# Design review of a minibinder against a bacterial DUF1902 protein

The starting design was a 94-residue minibinder modelled against a bacterial DUF1902 domain-containing protein, with one strand laid along a target strand and a long helix across the target's helical face.

Target sequence: MKRTFFVRAVWDAEAKIFYSESDIEGLHIEASSVDAFEEVMFDAAIDLIVANHMSAADLADTPMRELIPAILWERPVGAPAAA

Starting design: MSKEEFEEKKEELKEMGFSEEIAEVAAEIILKEKGPPPVYEIDINKGILIIGIAKDVDKVKIESLEELREFLKEQAREARERLKEIREERKKKQ

Predicted starting complex, target first:
Amino acid sequence: MKRTFFVRAVWDAEAKIFYSESDIEGLHIEASSVDAFEEVMFDAAIDLIVANHMSAADLADTPMRELIPAILWERPVGAPAAA
Amino acid sequence: MSKEEFEEKKEELKEMGFSEEIAEVAAEIILKEKGPPPVYEIDINKGILIIGIAKDVDKVKIESLEELREFLKEQAREARERLKEIREERKKKQ
């Protein structure tokens, strides 16, 4: 069972947005700032992990501490320089 | 975990854009998924976010996916609030 996921915010300089790269199925985020991106991520990631990466069988067969997901998130260090 | 697997995973994460410090920690976490889960904390200085539950997680009874989702979302909400507090403290020092 998959327990560790990642979310990365990638800067699109032409569109001036951050877009998501993730192994969480269905997670698609676009936001104009890192703070906005992070807010959406906190709101959505758990819903999608439970919906798309967990099953009732996992719940029945797995100790609770081994069922808890970890989300690897690194805030981009320094936004790309404004042009 | 072999040293070769660790280095391969670390380089993969660096190619995805993670810093070397984060890539090392993340590679170790990913390759050690068979071990105990990490202690649930947020390390804003390193940028790692681990959403989880305190040490007493085995005392929580969850009987459905809906209950699990609600529980995890509450944990994530608490982590988000803690993150905001940490960031406010750092602004005052800078």
């Amino acid at each position: 069972m998959k327990r560790t996921f990642f979310v990365r915010a990638v800067w699109d300089a032409e569109a001036k947005i951050f877009y998501s790269e993730s192994d969480i199925e269905g997670l698609h985020i676009e936001a104009s700032s890192v703070d906005a991106f992070e807010e959406v991520m906190f709101d959505a990631a758990i819903d999608l992990i439970v919906a798309n990466h967990m099953s009732a069988a996992d719940l029945a067969d797995t100790p609770m501490r081994e069922l808890i997901p970890a989300i690897l998130w690194e805030r981009p260090v320094g936004a790309p320089a404004a042009a | 975990m072999s040293k070769e697997e660790f280095e391969e995973k670390k380089e993969e994460l660096k190619e995805m854009g993670f810093s070397e410090e984060i890539a090392e920690v993340a590679a170790e976490i990913i390759l050690k998924e068979k071990g105990p889960p990490p202690v649930y904390e947020i390390d804003i200085n390193k940028g790692i976010l681990i959403i989880g539950i305190a040490k007493d997680v085995d005392k929580v009874k969850i009987e459905s996916l809906e209950e699990l989702r609600e529980f995890l979302k509450e944990q994530a909400r608490e982590a988000r609030e803690r993150l905001k507090e940490i960031r406010e403290e750092r602004k005052k020092k800078q």

On and just after the binder's second strand, Leu49, Ile51 and Ile53 met a hydrophobic surface formed by target Phe42, Ile46, Ile68, Ile71 and Trp73. The binder's third helix covered part of this surface and made salt bridges to target Glu38, Glu39, Asp43 and Asp47. Its first two helices rested against target Thr4, Phe6 and Leu72.

All structures and shifts in binding described here came from computation, and none was checked by experiment. Each design was built on the best one so far, called the reference, and compared with it.

## 1. L72M

L72M, in the binder's third helix, was predicted to stabilize the complex. Leucine had touched target Ile46, Ile68 and Pro69, and methionine kept these while reaching Val50 and Met54. Its flexible, unbranched chain may have fitted this hydrophobic patch more easily. Elsewhere, binder Lys9 gained a hydrogen bond to target Thr4, and binder Ser19 and Ile22 lost contact with target Glu74. The mutation was carried forward.

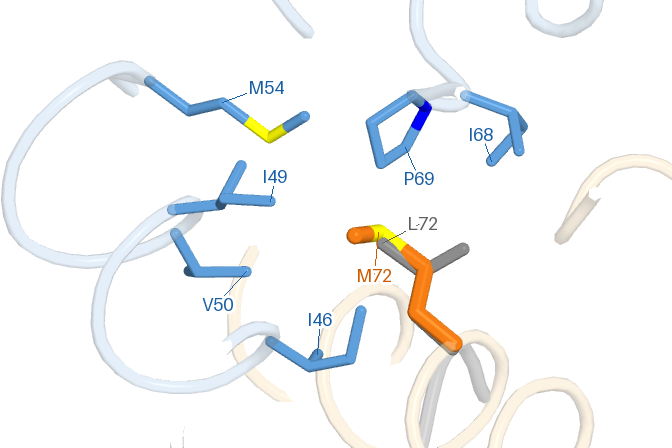
L72M, with the old side chain in gray, the new one in orange, and target Ile46, Val50, Met54, Ile68 and Pro69 in blue. In every panel, a dashed line is a polar contact in that particular model; the text follows the consensus of the predictions, so the two can differ.

## 2. N45W

The N45W design was expected to be a weaker binder and was set aside. Asn45, in a binder loop, had only grazed target Val77, and tryptophan found no lasting partner for its large ring. Binder Lys9 and Met16 also lost their contacts with target Thr4, suggesting an indirect cost.

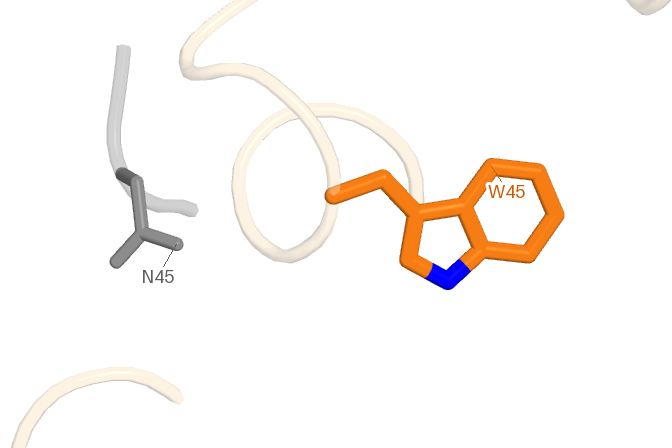
N45W, with the old binder laid onto the new pose and no target residue near enough to draw.

## 3. I53F

With I53F, just after the binder's second strand, the design was expected to be a stronger binder. Isoleucine had leaned on target Ile68, whereas phenylalanine reached Ile46, Pro69 and Ile71. The ring probably filled the space between the target's helix and strand more fully, although binder Met72 gave up target Val50 and Met54. This design became the reference.

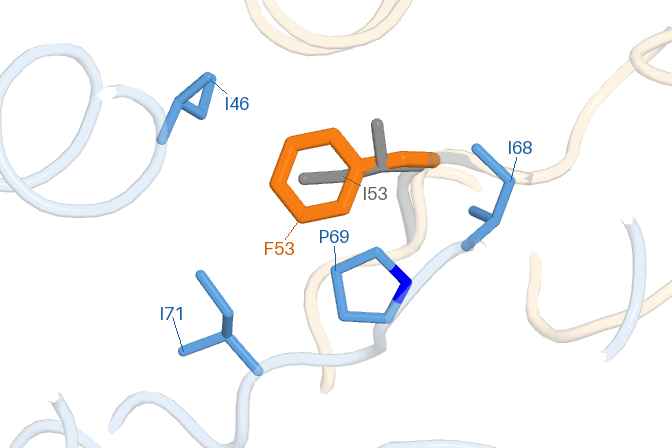
I53F among target Ile46, Ile68, Pro69 and Ile71.

## 4. M16K

M16K, in the binder's first helix, left predicted stability about the same. Lysine preserved the contact with target Phe6 and the backbone hydrogen bond to Arg8, but exchanged packing against Thr4 for a salt bridge to Asp23. Gain and loss may have cancelled, and methionine stayed.

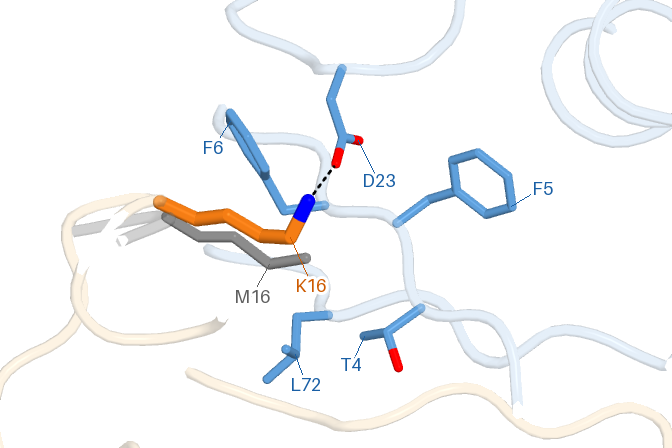
M16K beside target Thr4, Phe6 and Asp23.

## 5. I50F/S64F

The pair I50F/S64F was predicted to destabilize the complex greatly and was dropped. Ile50, on the binder's strand, had rested against target Leu72, while Ser64, in a binder loop, had brushed target Leu59. The mutant could not be placed reliably on the target, so its contacts offered no explanation, and neither mutation could be singled out.

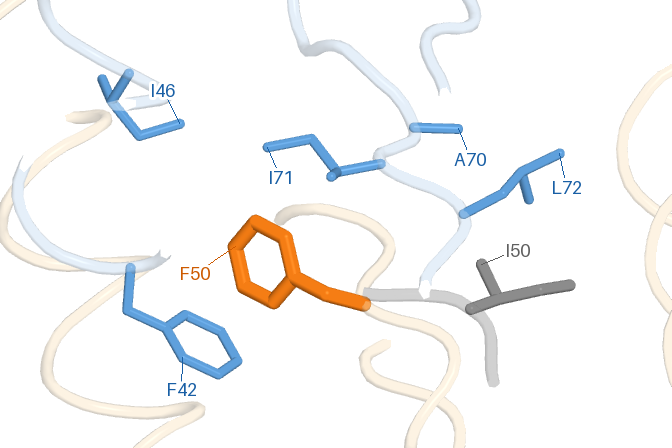
I50F with target Phe42, Ile46, Ala70, Ile71 and Leu72.

## 6. I62F

A weaker binder was expected from I62F, which was not kept. At this binder loop position, isoleucine and phenylalanine both touched target Met64, so the contacts did not explain the loss. The ring may have been harder to accommodate.

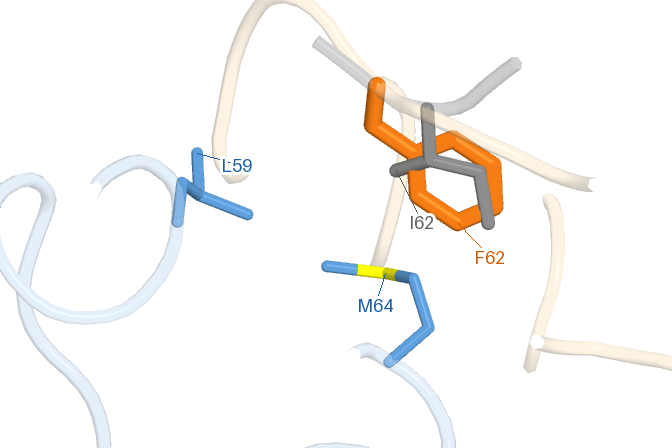
I62F near target Leu59 and Met64.

## 7. I30Y

I30Y, in the binder's second helix, was predicted to destabilize the complex severely. Isoleucine had packed against target Thr4 and Ala70, and tyrosine replaced that packing with a hydrogen bond to Thr4. Farther away, binder Arg69 lost its salt bridge to target Asp47, though some other contacts formed. The longer side chain may have shifted the binder's seating. Isoleucine was retained.

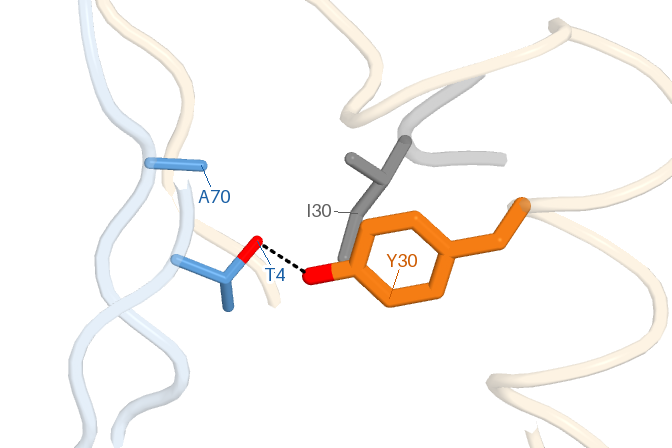
I30Y next to target Thr4 and Ala70.

## 8. I51K

The I51K design was expected to be a much weaker binder and was discarded. The binder's strand kept its backbone hydrogen bond to target Ile71, but lysine lost the packing that isoleucine had made against Phe42 and Trp73. Binder Phe53 also slipped from target Ile46 and Ile71 toward Ile68. A charged group was probably costly on this hydrophobic surface, even with the strands still paired.

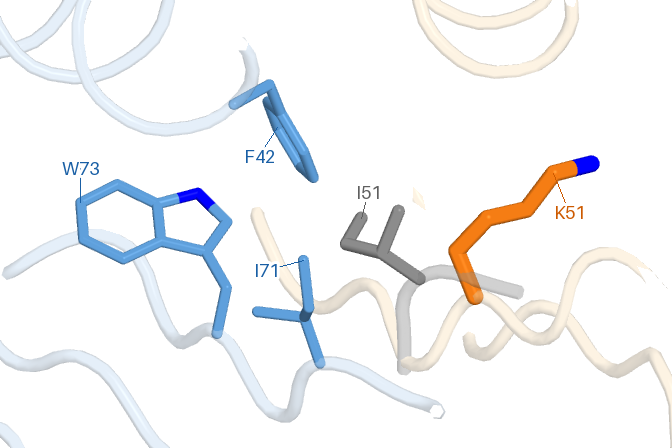
I51K with target Phe42, Ile71 and Trp73.

## 9. G17Y

Predicted binding was essentially unchanged by G17Y. Glycine, in the loop after the binder's first helix, had made only glancing contact with target Arg8, and tyrosine did no more. The position seemed to have room for a ring but little use for one, and the reference stood.

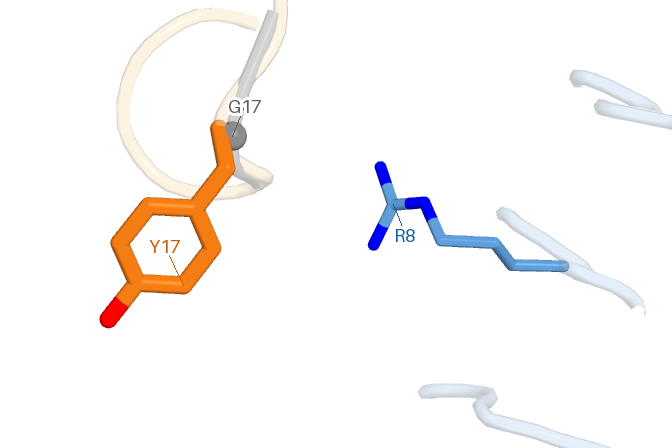
G17Y near target Arg8.

## 10. G17Y/L65Y

Together, G17Y/L65Y were predicted to destabilize the complex, and neither was adopted. Binder Tyr17 again only skimmed target Arg8. In the binder's third helix, Leu65 had touched target Val50, Ser55 and Leu59. Tyrosine added Met54 and Ala56, plus hydrogen bonds to the backbone of Ser55 and Ala56, while binder Arg69 lost target Val50. Since G17Y alone had been neutral, L65Y was the likelier cause despite its extra contacts.

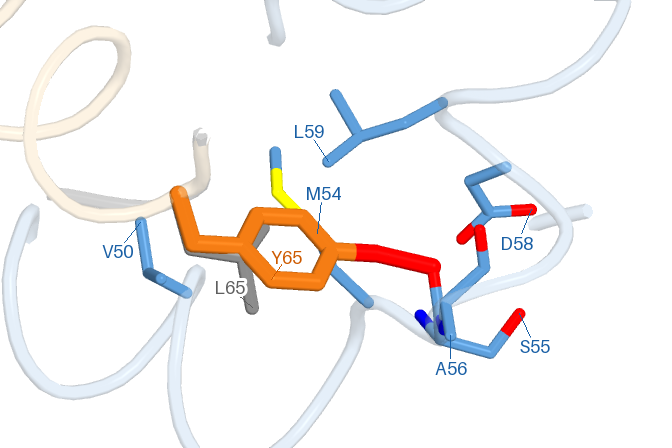
L65Y among target Val50, Met54, Ser55, Ala56 and Leu59.

## 11. M72F

M72F was expected to give a far weaker binder. Methionine touched target Ile46 and Pro69 in the reference, and phenylalanine added Met54 and Ile68. Along the same binder helix, however, Leu65, Leu68 and Phe71 lost target Leu59, Met54 and Ile68, respectively. The rigid ring apparently gained its contacts at its neighbours' expense, so methionine remained.

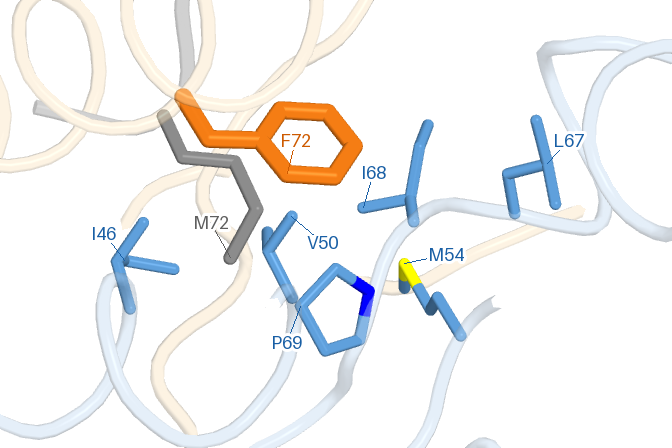
M72F against target Ile46, Met54, Ile68 and Pro69.

## 12. I62W

A large destabilization was predicted for I62W, and it was rejected. Tryptophan extended beyond isoleucine's partner, target Met64, to Leu67 and Ile68. Meanwhile, binder Phe71 lost target Ile68, and binder Phe53 traded target Ile71 for Ile68. Taken with I62F, this suggested that the penalty in this loop grew with the size of the aromatic side chain.

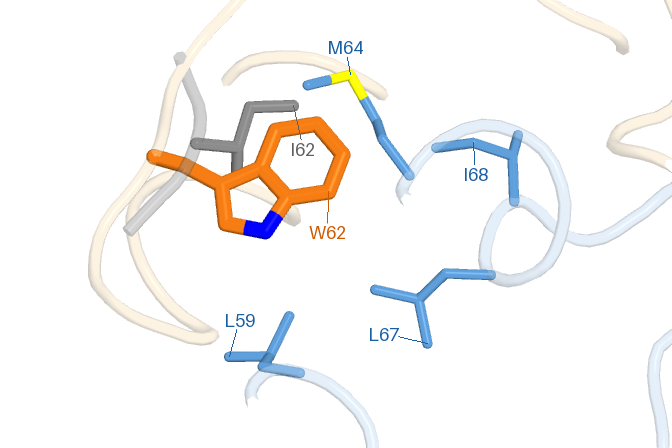
I62W with target Leu59, Met64, Leu67 and Ile68.

## 13. K9Q/P36W

The K9Q/P36W design was expected to be a weaker binder and went no further. In the binder's first helix, glutamine lost the hydrogen bond that Lys9 had made to target Thr4. Binder Pro36 had lightly touched target Ala70 from a loop, where tryptophan made no stable contact. Either the missing bond or the loss of proline's rigidity could have been responsible.

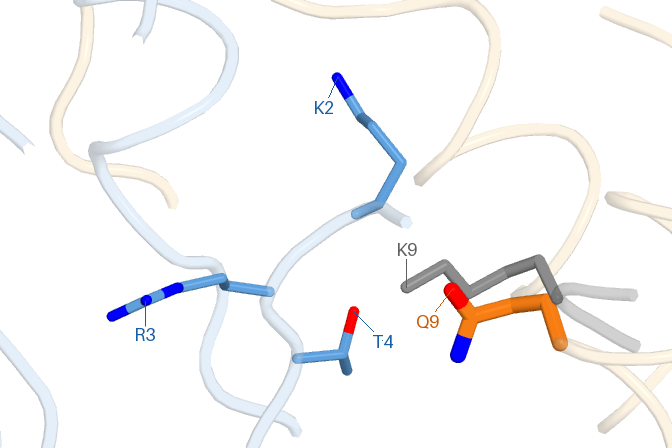
K9Q beside target Lys2, Arg3 and Thr4.

## 14. F18M/L65S

F18M/L65S was predicted to destabilize the complex strongly. Binder Phe18 had spanned target Phe6 and Leu72, but methionine reached only Phe6. Serine at binder position 65 scarcely met target Val50 and Leu59, where leucine had packed against both and against Ser55. Each mutation removed hydrophobic contact, so the loss could not be assigned to one. Both were abandoned.

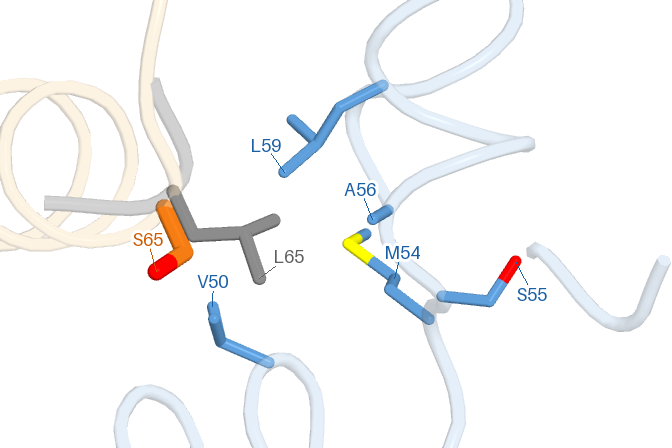
L65S facing target Val50, Ser55 and Leu59.

## 15. I62P

The I62P design was expected to bind about as well as the reference, which stayed in place. Proline kept isoleucine's contact with target Met64, although binder Leu65 lost target Leu59. This fitted the idea that the loop accepted compact side chains more readily than aromatic ones.

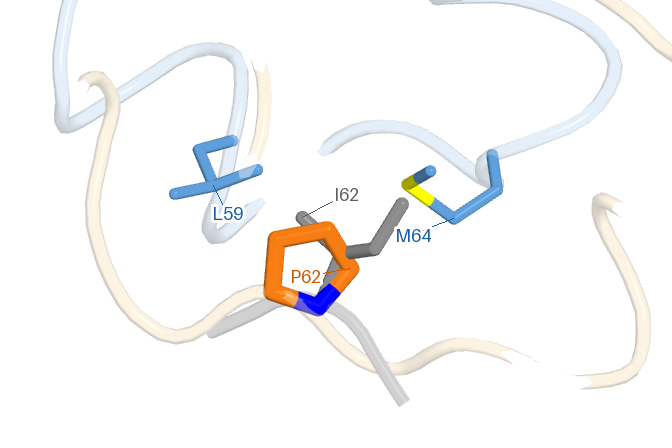
I62P near target Leu59 and Met64.

## 16. A76F

A76F, in the binder's third helix, was predicted to destabilize the complex. Alanine had sat against target Phe42, and phenylalanine also reached Ile46 and Ile71. Among other shifts, binder Phe53 lost target Ile71, suggesting that the two binder rings competed for the same space. Alanine was kept.

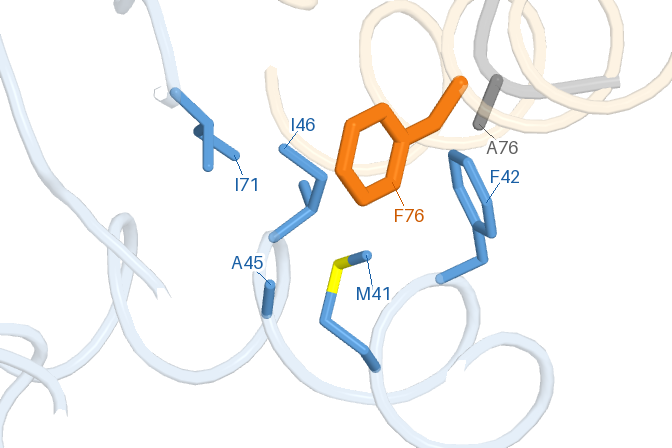
A76F against target Phe42, Ile46 and Ile71.

## 17. L65Y

On its own, L65Y was expected to make a weaker binder, supporting the reading of design 10. Tyrosine retained leucine's contacts with target Val50, Ser55 and Leu59, added Ala56, and hydrogen-bonded to the backbone of Ser55 and Ala56. Binder Arg69 again lost target Val50. The new bonds may not have repaid the cost of stripping water from the hydroxyl and fitting the ring. The reference kept leucine.

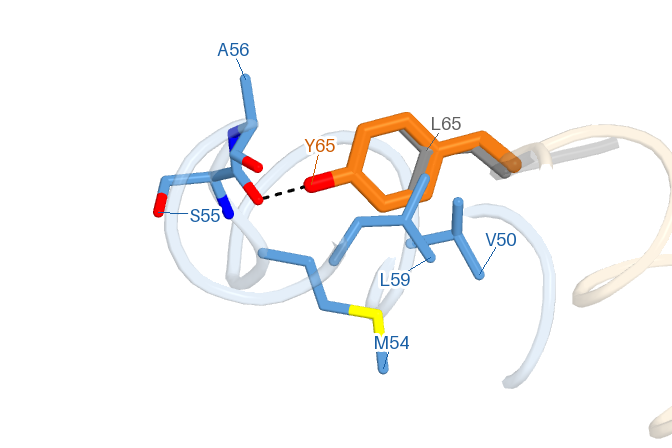
L65Y with target Val50, Ser55, Ala56 and Leu59.

## 18. L49Y/I50L

The adjacent strand mutations L49Y/I50L were predicted to stabilize the complex. Binder Tyr49 kept leucine's backbone hydrogen bond to target Trp73 and its contact with Arg75, and added packing against Trp73. Binder Leu50 touched target Leu72, as isoleucine had. Elsewhere, binder Lys34 gained a backbone hydrogen bond to target Arg65. Aromatic rings often pack well beside tryptophan and arginine, but neither mutation was tested alone. Both entered the reference.

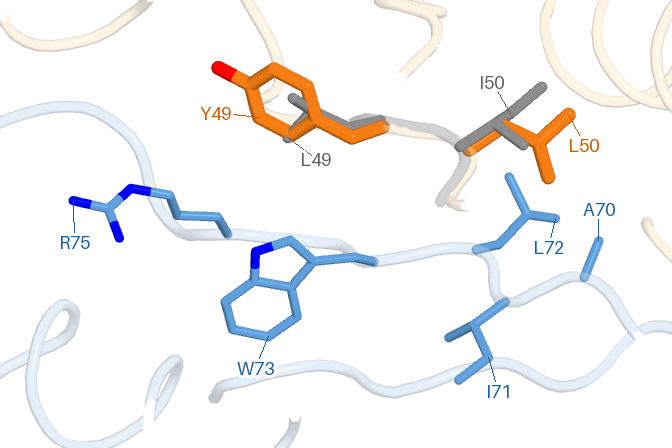
L49Y/I50L along target Ile71, Leu72, Trp73 and Arg75.

## 19. K9R/F71S

A much weaker binder was expected from K9R/F71S, and the pair was not retained. Binder Lys9 had hydrogen-bonded to target Thr4 and the backbone of Lys2, whereas arginine, despite its matching charge, only brushed Thr4. In the binder's third helix, serine lost the packing of Phe71 against target Ile68. Binder Leu13 and Met16 also parted from target Thr4. With two sites disturbed, the share of each mutation remained unknown.

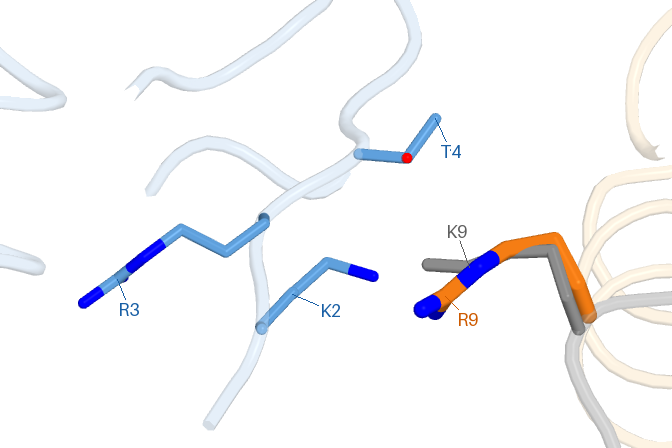
K9R beside target Lys2, Arg3 and Thr4.

## The final design and what the target wanted

The best design was design 18, which carried L49Y/I50L/I53F/L72M. It was expected to be a far stronger binder than the starting design, and its interface was modelled with confidence.

Final sequence: MSKEEFEEKKEELKEMGFSEEIAEVAAEIILKEKGPPPVYEIDINKGIYLIGFAKDVDKVKIESLEELREFMKEQAREARERLKEIREERKKKQ

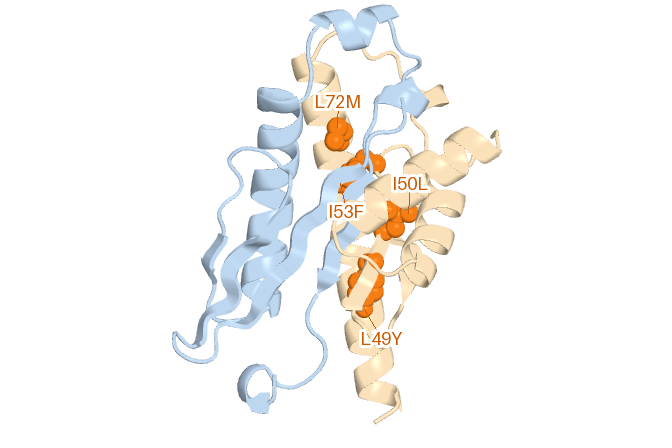
The final complex, with the target in pale blue, the binder in pale orange and the side chains that differ from the start as orange spheres.

The predictions favored a binder strand paired with the backbone of target Ile71, Trp73 and Arg75, with hydrophobic side chains alongside. Binder Ile51 covered target Phe42 and Trp73, while the binder's aromatic Phe53 and flexible Met72 met at target Ile46. Binder Tyr49 and Leu50 were favored as a pair.

Around this core, the predictions preferred modest nonpolar side chains on the binder: isoleucine at 30, isoleucine or proline at 62, leucine at 65 and alanine at 76. Binder Lys9, Phe18 and Phe71 also seemed worth keeping, though each was changed only in double mutants. Binder Arg69, Lys73, Arg80, Lys84 and Arg87 formed salt bridges with the target's acidic helical face, but were never varied.

The predictions disfavored lysine at binder position 51 and the aromatic replacements tried at 30, 45, 62, 65, 72 and 76. Several of those rings touched more of the target while neighbouring residues lost contacts, so added bulk had to suit the packing already around it.